Designing a Minibinder for the Sulfur Oxidation Cytochrome SoxX

Target, the c-type cytochrome SoxX from Pseudomonadota: MKFPCLSYSLSCGEIPVRKPVKKPLSGELSGNSEEGRNIAFTKTRGNCLACHRMKGGTQPGSRGPDLTSYGNLGRSDAETFALVYDMRWRSPDTLMPPMGTNEILTEQEIRDVVAFLQSSK

Starting binder, 65 residues: GPSEEELYRRYETAMRMWNNGVISAEEAVRIFRELARLSRDPGLSEAAAAWALIFYRVLERRAAQ

Predicted structure:
Amino acid sequence: MKFPCLSYSLSCGEIPVRKPVKKPLSGELSGNSEEGRNIAFTKTRGNCLACHRMKGGTQPGSRGPDLTSYGNLGRSDAETFALVYDMRWRSPDTLMPPMGTNEILTEQEIRDVVAFLQSSK
Amino acid sequence: GPSEEELYRRYETAMRMWNNGVISAEEAVRIFRELARLSRDPGLSEAAAAWALIFYRVLERRAAQ
């Protein structure tokens, strides 16, 4: 498909660049793991199975890392929250949409997804 | 029409543009709906259709502010 000038290259004119956000986790996680699972598996909400194998997920894609045993990695809630909120601060060329920065999920919904990931062992 | 390989390239380019704020939610909806219609690969077509719905919800939320 041919797009109008959809390049972020300098040769296509100046393209606004939204800076990556490393979102701090304030307070306790307070996430609901069952709701996080529902968000992750719902295509019109998190749509995480499009790219990730996840615990209990059916027909996942595999373009992204396998998250099935995420809870065994020993990552903090704060780090996990920041990665889901905006993966670009870790990986600037990521294909993972910034779920928080780009307003796909609310902060609470991201907390719920993090709880689900941390409980996945 | 474009090959599936070209359609995947367009998907990746469009997603990076969305990620970095280069395209609006309205533009993203149009692009991903077109990718969903053009692709014969159910994986790409279904993923693009799902993203188009997500971006439409973002568009609606911003319009309601």

The site on SoxX consists mostly of loops. Helix 1 of the binder lies against target Arg63, Arg88 and the stretch from Asp93 to Pro98, while helix 3 meets target Lys43, Thr44, Asn47, Glu103 and Ile104. All structures and effects on binding described here are computed, not measured.

1. Predicted affinity after W18F and W51F is reduced from that of the starting design. Binder Phe18 keeps the tryptophan's contacts with target Asn102, while binder Phe51 still rests on target Pro97 but loses Asn47. The smaller rings may cover less surface, though neither substitution is tested alone. Both are discarded.

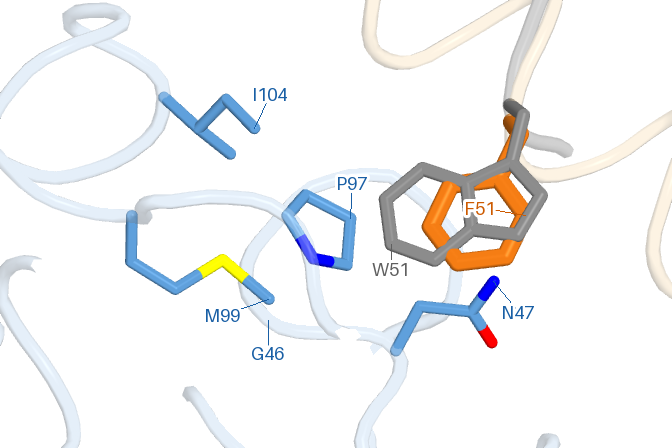
W51F, with the old side chain gray, the new one orange and target residues, including Asn47 and Pro97, blue. Each close-up shows one of several predicted models, with close polar atoms joined by dashes; the discussion ignores those that don't recur across predictions.

2. The N19M, V22S variant is predicted to bind far more weakly than the starting design. Binder Met19 spreads along target residues 94 to 98 but gives up the hydrogen bond from Asn19 to the backbone of target Thr94. Binder Ser22 only grazes target Ile15, where valine fitted closely. Wider contact apparently cannot repay these losses.

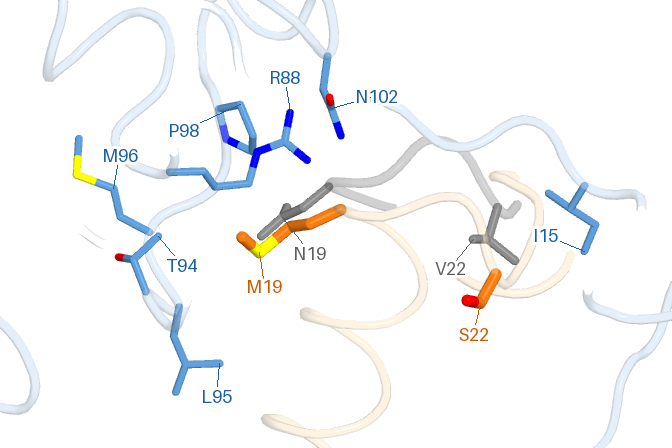
N19M and V22S, with target Ile15, Arg88, Thr94 and Pro98.

3. For W51L with I54E, the predicted outcome is a large loss of affinity. The binder can no longer be placed reliably on the target. Its Trp51 and Ile54 normally cover target Pro97 and Ile104, respectively, so removing a ring and adding a charge probably suits this nonpolar patch poorly.

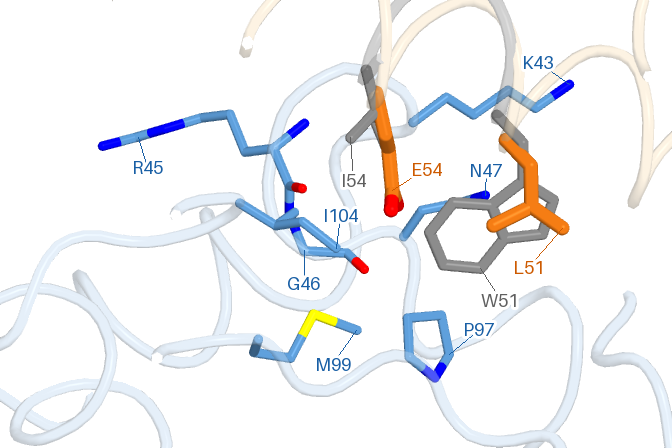
W51L and I54E, with target Asn47, Pro97 and Ile104.

4. With A50N, V58A and A64R included, the binder is expected to underperform the best design so far. Its Asn50 still meets target Lys43, and position 64 stays off the interface, but its Ala58 falls short of target Ile104. That lost hydrophobic contact may contribute, as may a lost salt bridge between binder Glu12 and target Arg63.

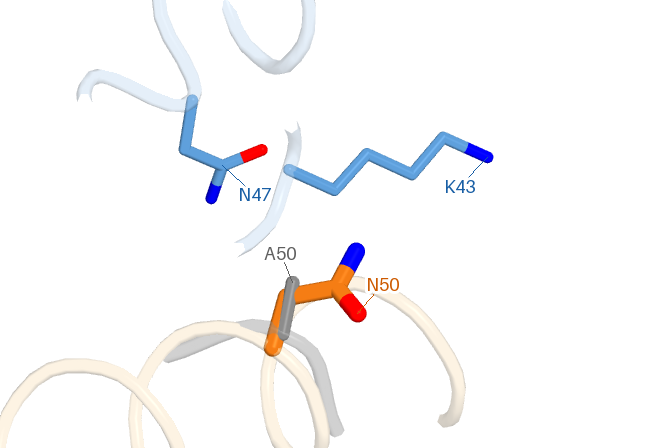
A50N, with target Lys43 and Asn47.

5. Predicted affinity after R16E and L38R is sharply reduced. Binder Arg16 donates a hydrogen bond to the backbone of target Asp93 and lies against Leu95. Glutamate cannot donate that bond and only brushes the leucine. Binder position 38 makes no lasting target contact, so R16E is the likelier cause.

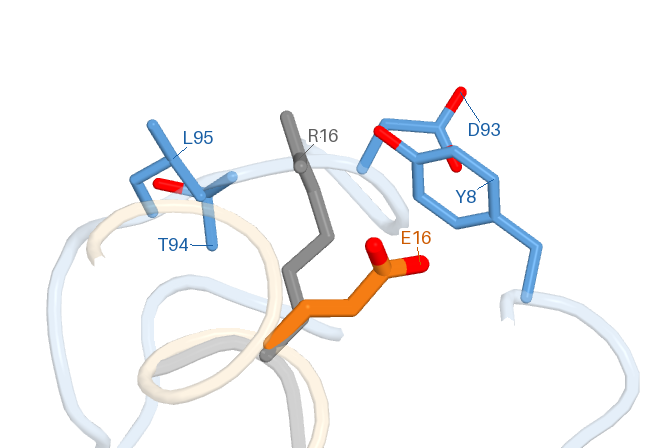
R16E, with target Asp93, Thr94 and Leu95.

6. The R10I, R16N variant is modelled as a weaker binder than the best design so far. Binder position 10 is off the interface, and Asn16 merely skims target Asp93, Thr94 and Leu95. A neutral replacement also loses the backbone bond, suggesting that arginine's reach matters.

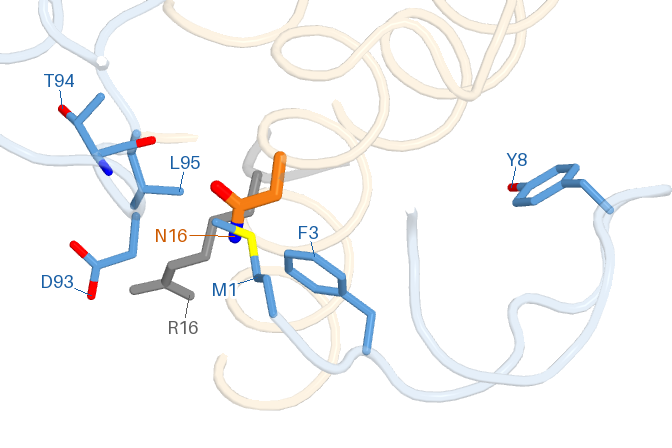
R16N, with target Asp93, Thr94 and Leu95.

7. For A50Y, I54Q and R61E, the prediction is a large loss of affinity. No dependable bound structure emerges, so only the old contacts offer clues. Binder Ile54 sits against target Ile104, and binder Arg61 bonds to the backbone of target Glu103. Glutamine is less hydrophobic, glutamate may repel Glu103, and tyrosine may crowd target Lys43.

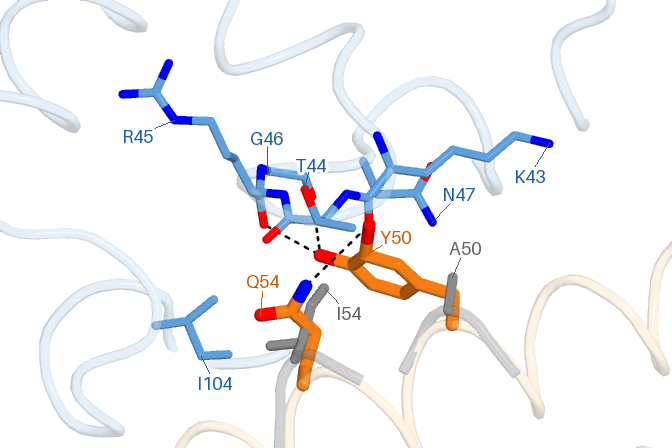
A50Y and I54Q, with target Lys43, Thr44 and Ile104.

8. With V22A and R57K, the binder is predicted to outbind the best design so far. Ala22, in a binder loop, keeps target Ile15 and adds Phe3. Binder Lys57 hydrogen-bonds to the backbone of target Thr44, a residue the arginine hardly reached. Either gain could be responsible, and both substitutions are carried forward.

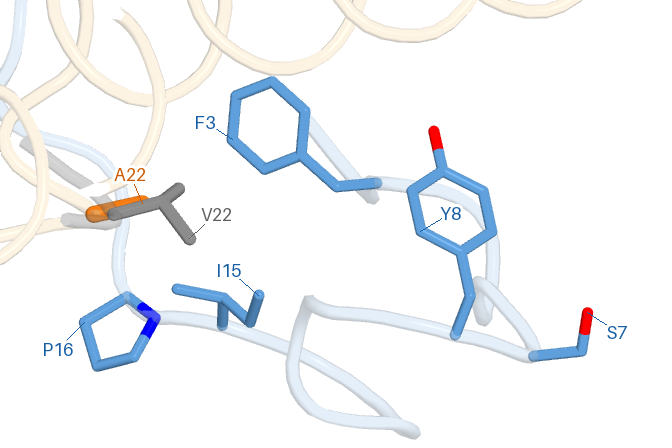
V22A, with target Phe3 and Ile15.

9. Computed affinity after Y8E, G43N and W51F is improved. Binder Glu8 replaces tyrosine's contacts with target Arg63 by a salt bridge, and binder Asn43 grazes the same arginine. Binder Phe51 meets target Asn47 and Pro97, whereas tryptophan in this background meets only Pro97. Variant 1 shows the reverse, so the ring's fit seems to depend on context. All three are kept, with no single cause isolated.

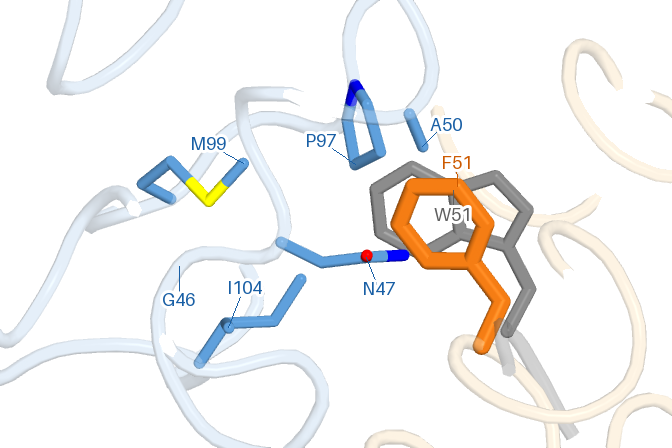
W51F, with target Asn47, Ala50 and Pro97.

10. The E8M, R16E variant is predicted to be a far weaker binder than the best design so far. Binder Met8 touches target Arg63 but cannot pair with its charge. Binder Glu16 loses the backbone bond to target Asp93 and brings a like charge near it. Both changes plausibly hurt, the second echoing variant 5.

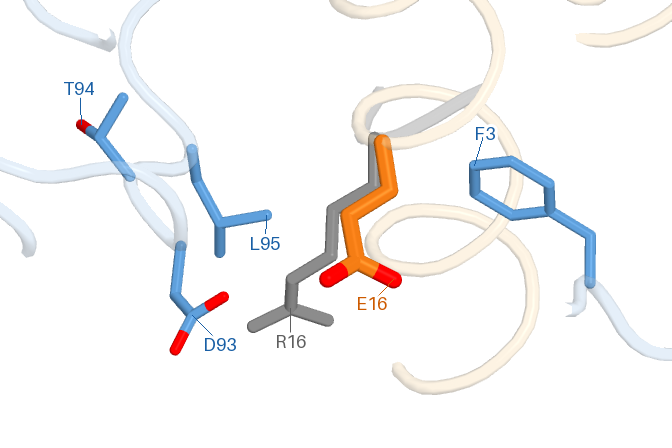
R16E, with target Phe3, Asp93 and Leu95.

11. For N19L, A50Q and R62N, the computed outcome is a steep loss of affinity. How this variant would sit on the target is uncertain. Leucine cannot reproduce binder Asn19's side-chain bond to target Thr94, nor asparagine the salt bridge from binder Arg62 to target Glu103. The share of A50Q is unknown.

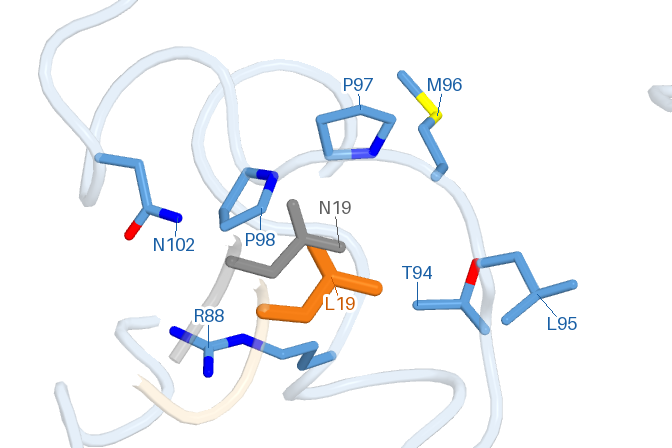
N19L, with target Arg88, Thr94 and Pro98.

12. With W18H and A50G, the binder is expected to outbind the best design so far. Its residue 18 leaves target Asn102 and makes a backbone hydrogen bond to target Arg18. Binder Gly50 only skims the target, but binder Ala47 gains a backbone bond to target Asn47, and binder Ile54 reaches target Arg45. Removing a methyl group may let helix 3 settle closer. Both substitutions are carried forward.

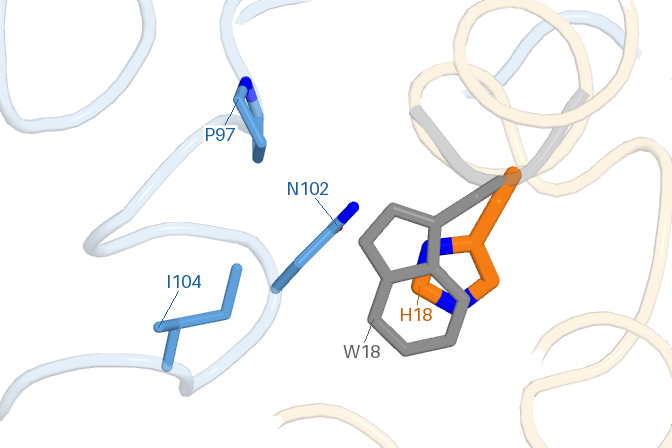
W18H, with target Pro97, Asn102 and Ile104.

13. Predicted affinity after I31D and L44W is greatly reduced. Neither position has more than slight target contact, so their own contacts explain little. Aspartate in place of a hydrophobic residue of helix 2 may disturb the binder's fold. Elsewhere, binder Met17 leaves target Leu6, and binder Glu46 loses its salt bridge to target Lys43.

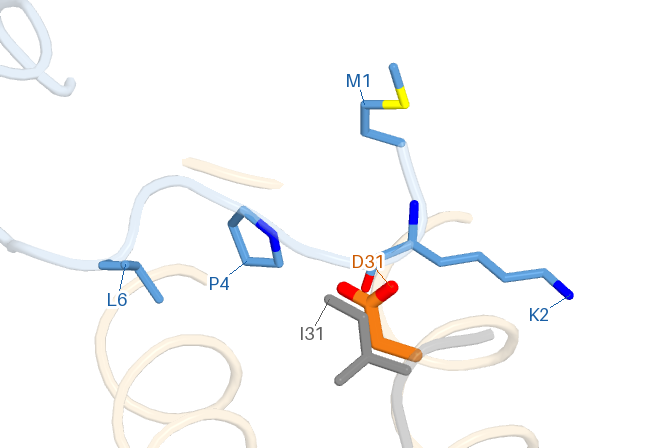
I31D, with target Pro4 and Leu6.

14. The Y11F, E12V, N43E variant is modelled as weaker than the best design so far. Binder Phe11 and Val12 keep their contacts with target Arg63 and Leu95, and binder Glu43 gains bonds to target Ser62 and Arg63. However, binder Arg16 leaves target Leu95, and binder Ala47 loses its bond to target Asn47, which may outweigh the gains.

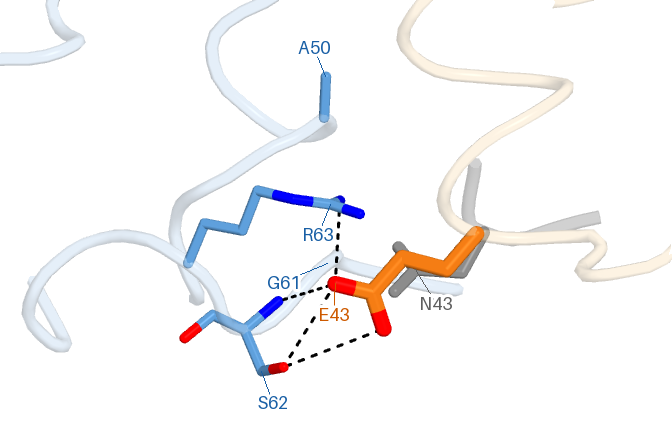
N43E, with target Gly61, Ser62 and Arg63.

15. For R10Q with R61K, the prediction is essentially no change in affinity. Binder position 10 remains off the interface, and Lys61 lacks arginine's hydrogen bond to the backbone of target Glu103. That bond therefore seems to contribute little. Neither substitution is kept.

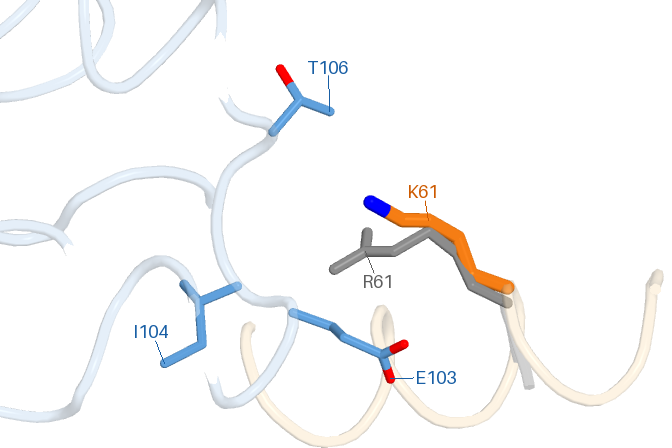
R61K, with target Glu103, Ile104 and Thr106.

16. With E8Y and N43R, the binder is predicted to underperform the best design so far. Its Tyr8 leans on target Arg63 without the salt bridge, and its Arg43 loses even asparagine's light contacts. Making this end of the binder more positive probably suits the target arginine poorly.

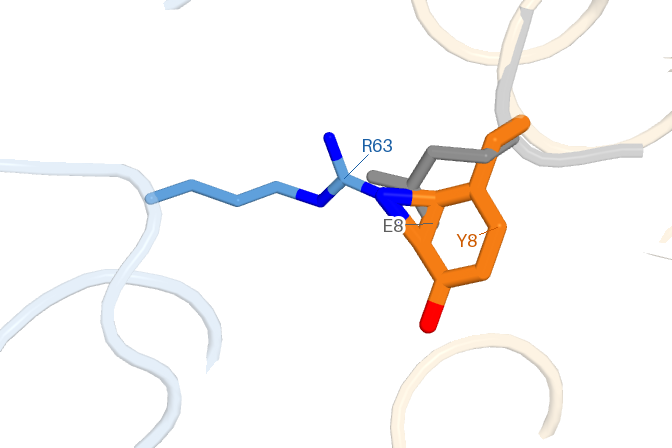
E8Y, with target Arg63.

17. Computed affinity after N19D and F51H is much reduced, and the complex cannot be modelled with confidence. Binder Asn19 bonds to the backbone of target Thr94 and Met96, and aspartate lacks its amide donor. Histidine is also more polar than binder Phe51, which covers target Pro97. Either change could be responsible.

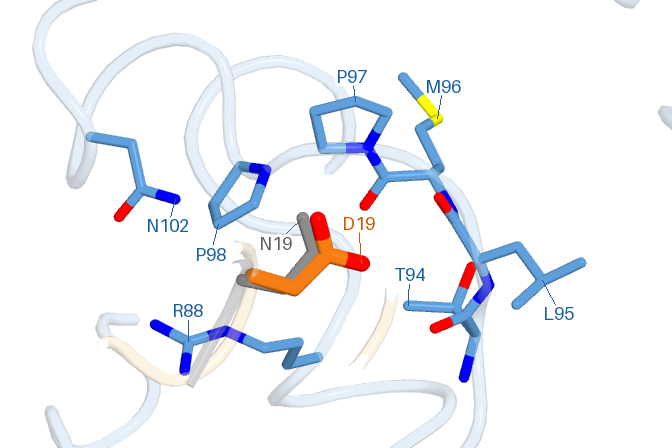
N19D, with target Arg88, Thr94 and Met96.

18. The N20Y, F55W, V58R variant is predicted to bind far more weakly than the best design so far. Binder Tyr20 touches more of the target, including Phe3 and Pro92, but loses asparagine's hydrogen bond to target Arg88. Binder Trp55 makes no lasting contact, and binder Arg58 trades target Ile104 for a salt bridge with Glu103. Bonds to target Lys43 and Asn47 also vanish, suggesting that the added bulk shifts helix 3.

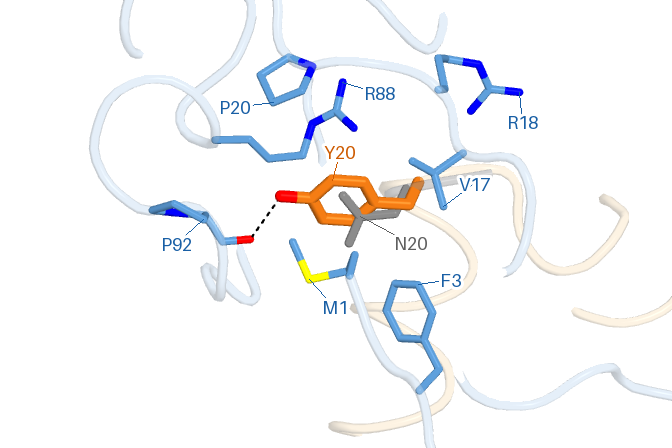
N20Y, with target Phe3, Val17, Arg88 and Pro92.

The best design overall is variant 12, which carries Y8E, W18H, V22A, G43N, A50G, W51F and R57K. Its interface is modelled with confidence, and it is predicted to bind far better than the starting design.

Final binder: GPSEEELERRYETAMRMHNNGAISAEEAVRIFRELARLSRDPNLSEAAAGFALIFYKVLERRAAQ

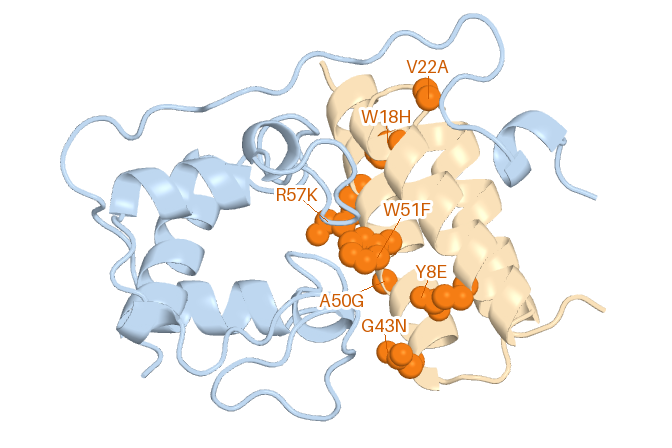
The final complex, with the target pale blue, the binder pale orange and side chains that differ from the start as orange spheres.

The predictions favor a binder that hydrogen-bonds to the backbone of the SoxX loops and covers the nonpolar residues between them. On binder helix 1, this means Arg16 for target Asp93, Asn19 for target Thr94 and Met96, Asn20 for target Arg88, and an acidic residue at position 8 for target Arg63. On binder helix 3, hydrophobic Phe51, Ile54 and Val58 cover target Pro97 and Ile104, while Glu46 and Lys57 bond to target Lys43 and Thr44. Small residues at binder positions 22 and 50 and histidine at 18 accompany gains, although every substitution comes with others and individual credit remains an inference.

The predictions disfavor acidic residues at binder position 16, replacement of Asn19, polar residues at 51 and 54, and added bulk that wins new contacts at the expense of existing hydrogen bonds.